User: How can a binder cover a mostly helical surface where exposed hydrophobic side chains lie among charged ones? The target is a RiboL-PSP-HEPN domain-containing protein from Pseudomonadota, and the binder is an 87-residue minibinder.

Target sequence: MSFYQRIDNAIEICRQHVNQLDPTNIKDKELETYLVAGLVVLIVSEYEEYLESLFSKRADLCGDLHAANYIKKTLSQKFRSPDLSKINETLSRFDGVYKESFLNNIENSPEHAAWDSLMKARHAVVHKKGSLNLTFGELHQKYPLTKAVISQVESVLGVTS

Starting binder: MKKKKKKLTEIEKIKLVYKALMKFALFFYENGNLDNAIDFLEDALDFLKDFEKEGDYSKEDKEFIKEYRKEAEKLIKKYKKKKKKKK

The two are predicted to dock like this:
């Protein structure tokens, strides 16, 4: 069962709950903010773990256990709410061609904008929930676009999990 | 023909959000991420405290909120104990 299925289940739970809230009611908007904040944390955490696993698999392909272990330990401290700049930096450490390929396909796209919007929302949740201005409807529209970032990293590295 | 939305009371909406947060904690727990699971449980406690202060709740509703707080606190203890044993 993929982590996408866990995310999709969480989104469906939130969708059904938001549908029972009154969008004109101030307290119901506050309740929605709690749901959206939780969903943002969940999605970003799943993406952090999966991206780290992709880079770890790429490192394992080198066939040198000690070099791969060194790379894996270095990765574990760098993947917190990774915007596209952080992903690009990590790709370039493996090979500058990886960064070029990734950028050529994702730069200045709706998928780029959706990914960075999600990471910005994650930062807002950490700072304080009141600064989160993302609605469930907006998150529901942006989330499918963010999958393209994952797919592009998979394609560039030549790995899946 | 569209089905009419059921109108929810204030306490029913609070139960709905609490249960969602608890399910998110469970997703992290089953995936082995105890830190996030505990954080979500603590967020659920903060949510309950915020709404307990804001409302004129009946005695029954207050007891219900207390039950939810005890449930979250029990799970936090359980998850923290499991995290310590895995070190």
């Amino acid at each position: 069962m993929s982590f996408y299925q866990r995310i999709d289940n969480a989104i469906e739970i939130c969708r059904q709950h938001v549908n029972q809230l009154d969008p004109t009611n101030i307290k119901d908007k506050e309740l929605e903010t709690y749901l959206v904040a939780g969903l943002v944390v969940l999605i970003v955490s799943e993406y952090e773990e999966y991206l780290e696993s992709l880079f770890s698999k790429r490192a394992d392909l080198c066939g040198d256990l000690h070099a791969a272990n060194y790379i894996k330990k270095t990765l574990s401290q760098k993947f917190r709410s990774p915007d596209l700049s952080k992903i690009n930096e990590t790709l370039s450490r493996f090979d500058g061609v990886y960064k070029e390929s990734f950028l050529n396909n994702i730069e200045n796209s709706p998928e780029h904008a959706a990914w960075d919007s999600l990471m910005k929302a994650r930062h807002a949740v950490v700072h304080k929930k009141g600064s989160l201005n993302l609605t469930f409807g907006e998150l529901h529209q942006k989330y499918p676009l963010t999958k393209a970032v994952i797919s592009q990293v998979e394609s560039v590295l030549g790995v899946t999990s | 023909m569209k089905k009419k939305k059921k109108k929810l009371t204030e306490i029913e909406k609070i139960k709905l959000v609490y249960k969602a947060l608890m399910k998110f904690a469970l997703f992290f727990y089953e995936n082995g991420n105890l830190d996030n699971a505990i954080d979500f449980l603590e967020d659920a406690l903060d949510f309950l405290k915020d709404f307990e202060k804001e409302g004129d709740y009946s005695k029954e509703d207050k007891e219900f909120i207390k039950e939810y707080r005890k449930e979250a606190e029990k799970l936090i203890k359980k998850y923290k104990k499991k995290k310590k044993k895995k070190k």

Reply: It has to bury nonpolar surface while leaving the charges with partners or water. The starting binder approaches mainly through helices 1 and 2. Every structure and binding effect discussed here is computed, not measured. Each candidate is made from, and compared with, the incumbent, the best design so far.

User: What would you expect from mutating the binder from V to F at position 17 and F to L at position 40?

Reply: Expect much weaker predicted binding. In the incumbent, V17 on helix 1 rests against target L31 and L35, while F40 on helix 2 covers target G38 and V41. The candidate has no reliable pose. Crowding at position 17 is plausible, but the mutations cannot be separated.

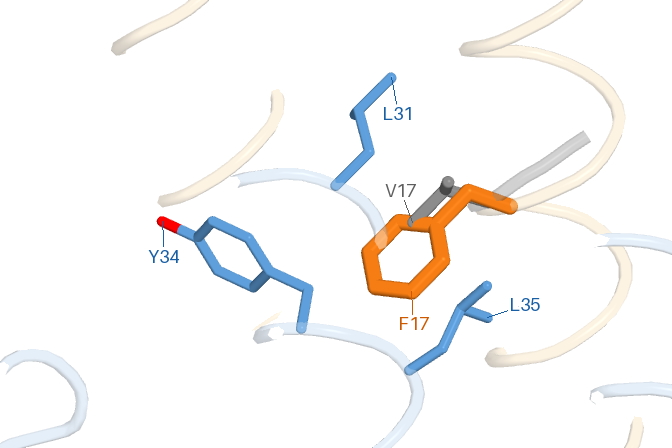
V to F at position 17, overlaid on the earlier pose near target L31, Y34 and L35, with the old side chain gray, the new orange and target residues blue. In every panel, a dashed line is a polar contact in that particular model; the text goes by what most predictions agree on, which may be fewer bonds.

User: Evaluate F to V at position 40 alone against the incumbent.

Reply: It probably underperforms in the prediction, and cannot be placed with confidence. Valine is shorter, so this version of the binder may depend on the ring reaching target G38 and V41.

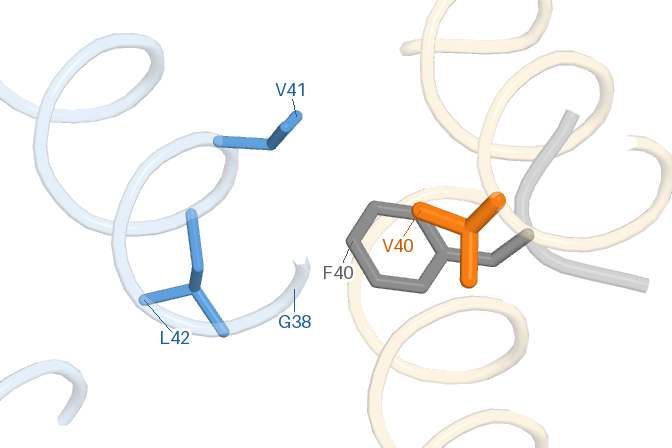
F to V at position 40, with target G38, V41 and L42.

User: Does L to I at position 16, with F to L at position 28, weaken or strengthen the association?

Reply: It is predicted to weaken it. On helix 1, position 16 keeps target H17 but loses Q20, and position 28 keeps target L42 but loses S45. Either loss of packing could be responsible.

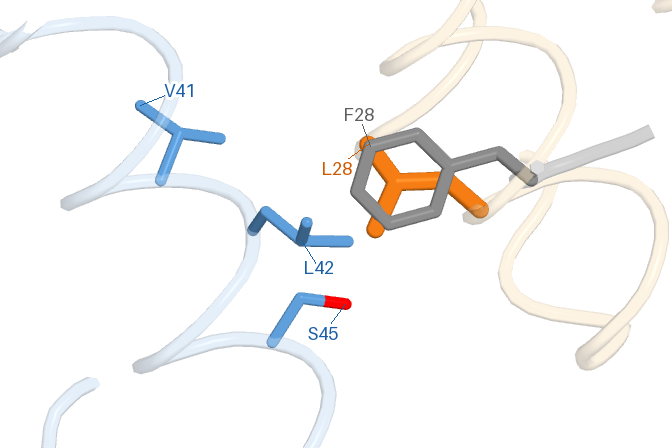
F to L at position 28, with target V41, L42 and S45.

User: What consequence does N to K at position 33 have?

Reply: Predicted binding becomes much weaker. The binder's loop residue N33 hydrogen-bonds to target E49. Lysine might seem to suit that acid, but no dependable pose emerges to explain the result.

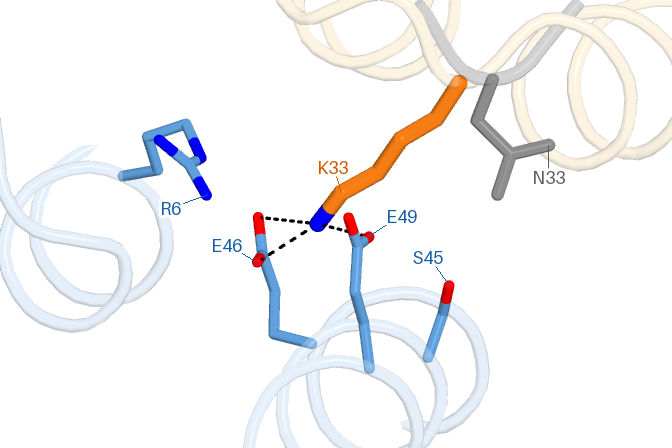
N to K at position 33, with target R6, S45, E46 and E49.

User: Is L to I at position 21, with N to D at position 33, an improvement?

Reply: No, a large predicted regression, with an uncertain pose. Binder L21 only grazes target Y34. Aspartate at position 33 would put a negative charge near target E49, which may repel it, though the isoleucine could also contribute.

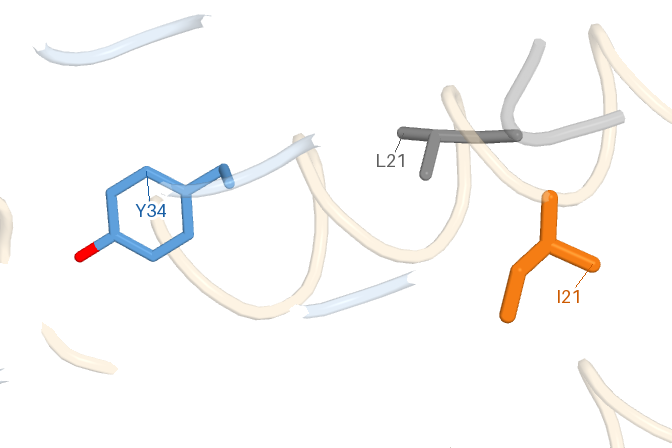
L to I at position 21, with target Y34.

User: Does the candidate with F to H at position 47 bind less well than the incumbent?

Reply: Yes, less well, as modelled. Binder F47, on helix 2, lies against target L31 and Y34. Histidine keeps the tyrosine contact and adds a backbone hydrogen bond to it, but loses the leucine. Binder N33 and F51 also lose contact with target E49 and E30, respectively. A polar ring seems poorer cover for this nonpolar patch.

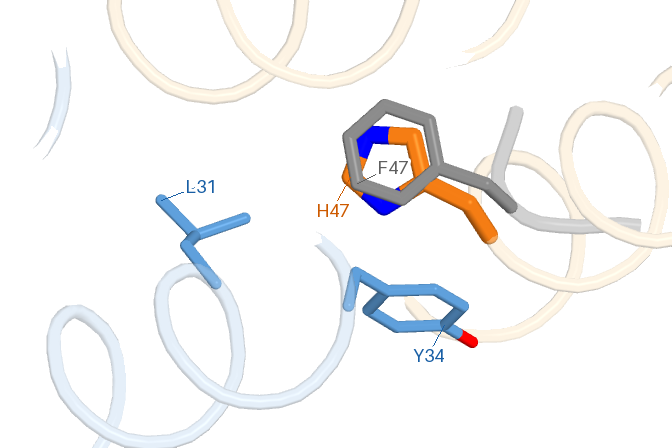
F to H at position 47, with target L31 and Y34.

User: What would you expect from F to M at position 27 and D to K at position 50?

Reply: Expect stronger predicted binding, so both mutations carry forward. On helix 1, M27 keeps target L42 but gives up A10 and I13. On helix 2, position 50 trades a hydrogen bond to target Y34 for a salt bridge with target E30. That charge pairing is an appealing explanation, but neither mutation is tested alone.

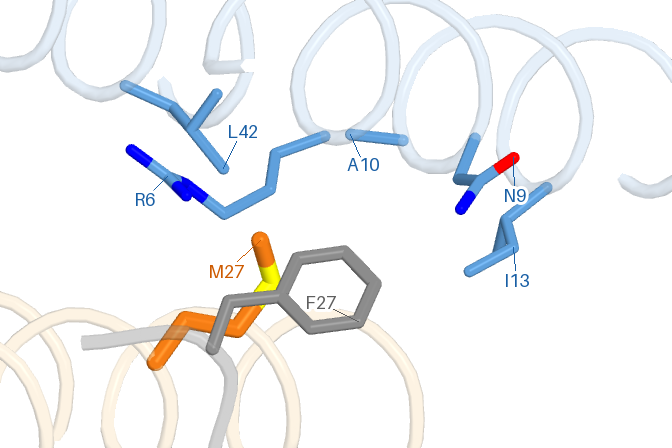
F to M at position 27, with target R6, N9, A10, I13 and L42.

User: How does D to V at position 43 compare with the new incumbent?

Reply: It is predicted to underperform. Binder D43, on helix 2, hardly reaches target Y34, whereas valine packs against it, and binder D39 gains a salt bridge with target R122. These added contacts do not explain the decline.

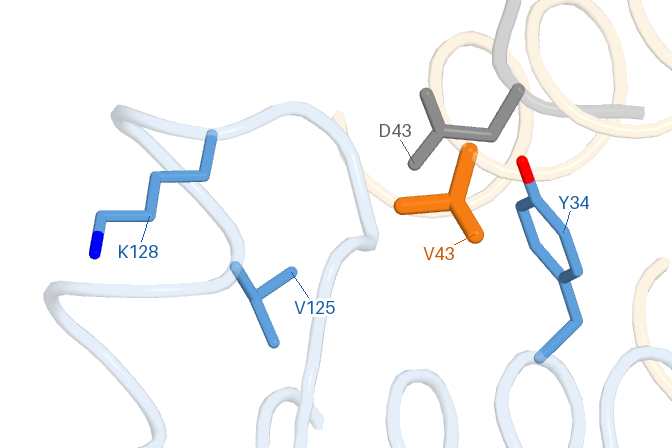
D to V at position 43, with target Y34, V125 and K128.

User: Does F to M at position 47 weaken or strengthen the association?

Reply: It strengthens the modelled association and joins the incumbent. Methionine holds both target L31 and Y34. Binder I14 replaces K13 against target L31, and binder D46 gains a hydrogen bond to target Y34. A flexible nonpolar chain may let its neighbours settle while preserving the coverage that histidine loses.

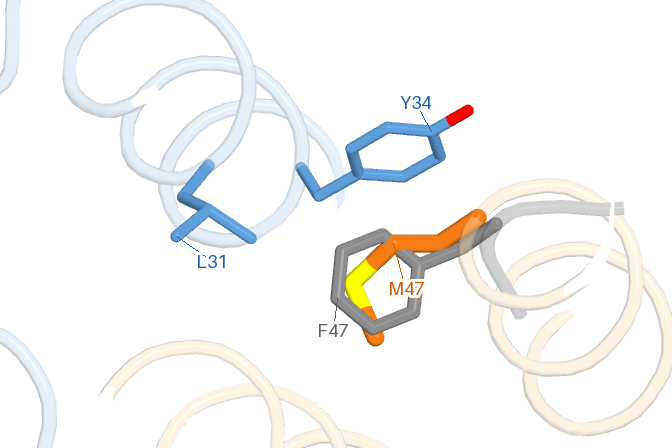
F to M at position 47, with target L31 and Y34.

User: What does V to L at position 17 do to binding?

Reply: Computed binding becomes much weaker. Leucine retains target L31 and L35 and adds Y34, but the recently gained contacts of binder I14 and D46 disappear, and binder F24 loses target L42. Despite some gains elsewhere, the extra bulk seems to push the interface out of register.

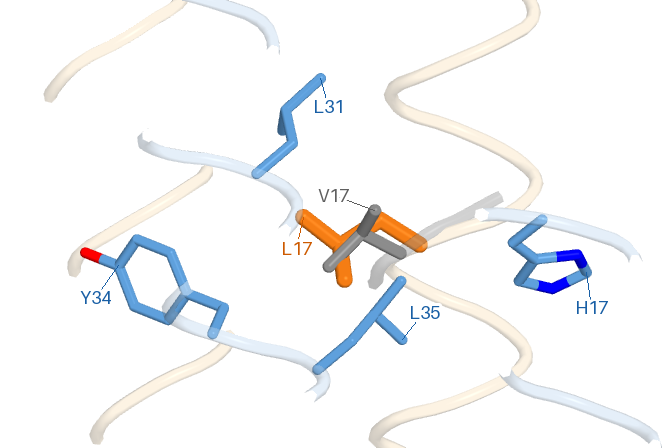
V to L at position 17, with target H17, L31, Y34 and L35.

User: Does E to Q at position 10, with N to K at position 33, improve binding?

Reply: No, the prediction is a regression. On helix 1, Q10 still touches target K27 but forfeits the salt bridge. Binder N33 only brushes target S45 and E49 in this incumbent; lysine pairs with target E46 and E49 but approaches the positive R6. The lost bridge or the repulsion might outweigh those gains.

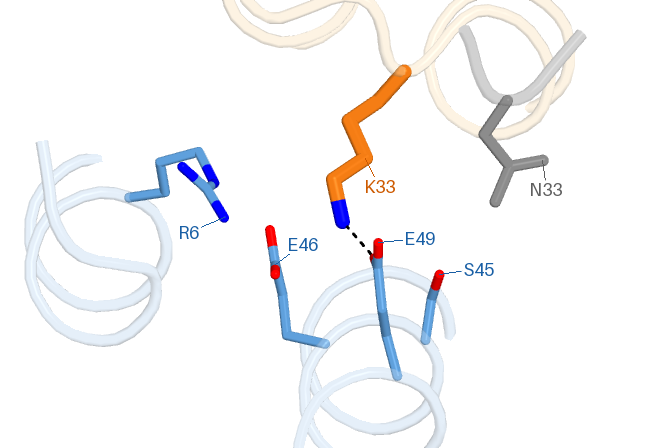
N to K at position 33, with target R6, S45, E46 and E49.

User: With binder M47 in place, does D to V at position 43 make it bind less well?

Reply: Yes, less well, by prediction. Valine again turns a marginal contact with target Y34 into packing. Polar contacts form with target S45 and R122, while binder F24 loses target G38. Aspartate seems preferable in both backgrounds, though the contacts give no clear reason.

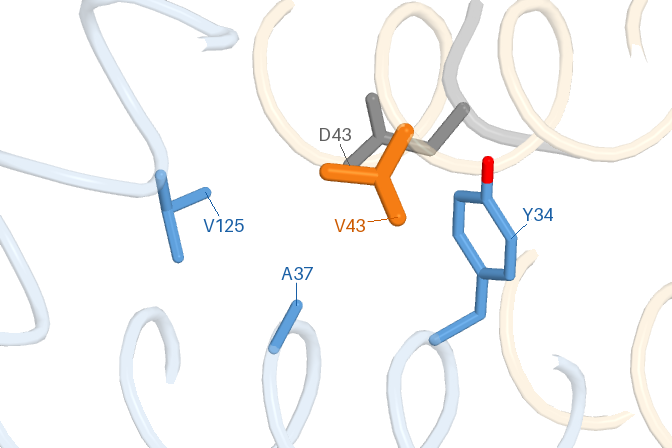
D to V at position 43, with target Y34, A37 and V125.

User: What would you expect from V to L at position 17 plus E to D at position 54?

Reply: Expect far weaker predicted binding, with no trustworthy pose. Binder E54, on helix 2, sits near target E30, and aspartate keeps that like charge. Replacing the valine against target L31 and L35 is already costly alone, so leucine could account for this.

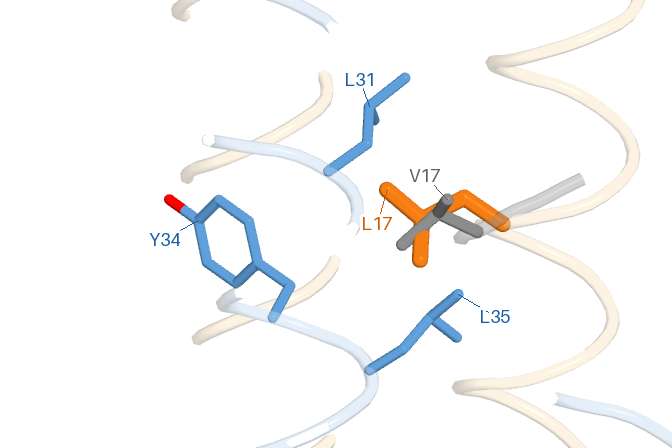
V to L at position 17, with target L31, Y34 and L35.

User: Evaluate V to L at position 17 together with K to A at position 82.

Reply: It probably falls far below the incumbent in the prediction. Position 82, on helix 3, has no stable target contact with either side chain. Leucine again adds target Y34 while binder I14 and F24 lose target L31 and L42, respectively, which supports the crowding interpretation.

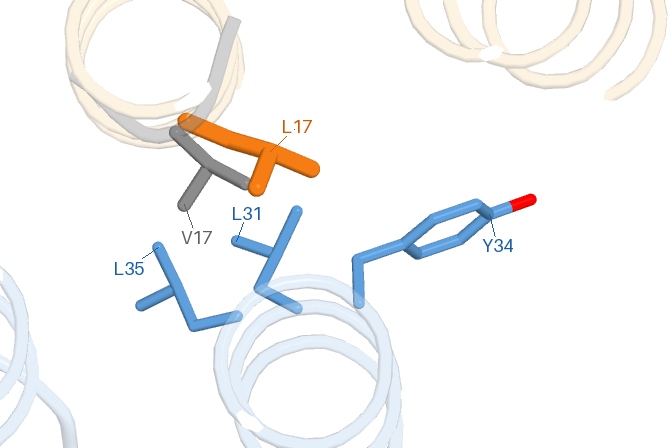
V to L at position 17, beside target L31, Y34 and L35.

User: Does L to H at position 16, with A to Y at position 20, weaken or strengthen the association?

Reply: Neither appreciably, as computed, so the incumbent stays. On helix 1, A20 scarcely meets the target, whereas tyrosine contacts target I13, C14, H17 and L35 and hydrogen-bonds to the backbone of L35 and L39. However, binder H16 loses target Q20, binder I14 loses target L31, and binder F24 loses target C14 and G38. Gains and losses may cancel.

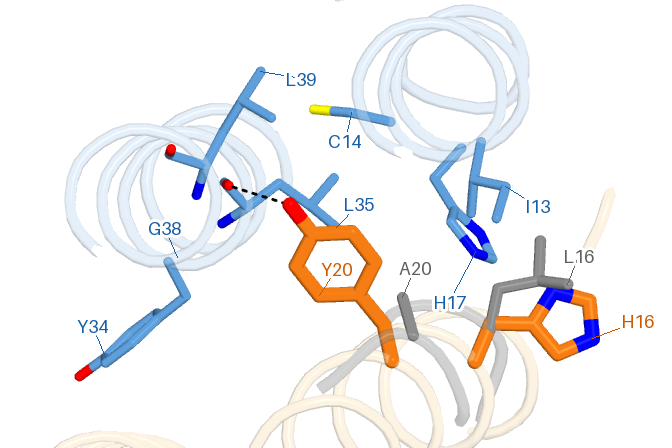
A to Y at position 20 and L to H at position 16, with target I13, C14, H17, Y34, L35, G38 and L39.

User: What consequence does F to V at position 40 have in the present incumbent?

Reply: Predicted binding becomes stronger, and the mutation is kept. The ring covers target G38 and V41, while valine only skims V41. Elsewhere, binder L21 gains target Y34, binder F28 gains target V41, and binder N33 hydrogen-bonds to target S45. The same mutation sets back the starting design, so the changes at positions 27, 47 and 50 may allow a different seating around the smaller residue.

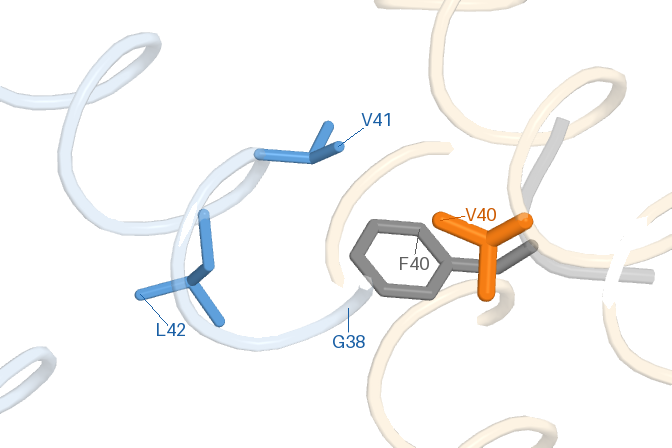
F to V at position 40, with target G38, V41 and L42.

User: Which design comes out best overall?

Reply: The one carrying F to M at position 27, F to V at position 40, F to M at position 47 and D to K at position 50. It is predicted to be far better than the start, with a confidently modelled interface.

Final binder: MKKKKKKLTEIEKIKLVYKALMKFALMFYENGNLDNAIDVLEDALDMLKKFEKEGDYSKEDKEFIKEYRKEAEKLIKKYKKKKKKKK

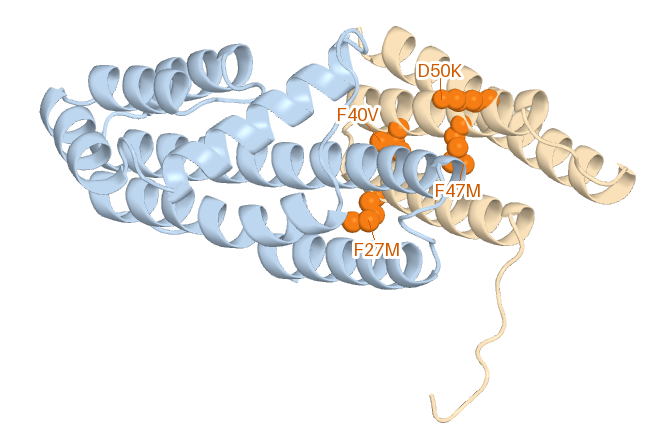
The final complex, with the target pale blue, the binder pale orange and side chains that differ from the start as orange spheres.

User: What does this target want from a binder?

Reply: The predictions favor a nonpolar core of carefully sized side chains. On helix 1, that means a compact V17 against target L31 and L35, an aromatic F24 across target A10, C14, G38 and L42, and M27 and F28 around target L42, with binder L16 covering target H17 and Q20. On helix 2, they favor a flexible M47 over target L31 and Y34, and a small V40 only alongside the other retained mutations.

Around that core, the favored design matches charges: binder E10, K13, D43 and K50 pair with target K27, D28, K128 and E30, respectively, and a neutral binder N33 hydrogen-bonds to target S45.

The predictions argue against extra bulk at binder position 17, histidine at 47, valine at 43 and lysine at 33, with aspartate at 33 also suspect. They reward the fit of the whole interface over added contacts at any one residue.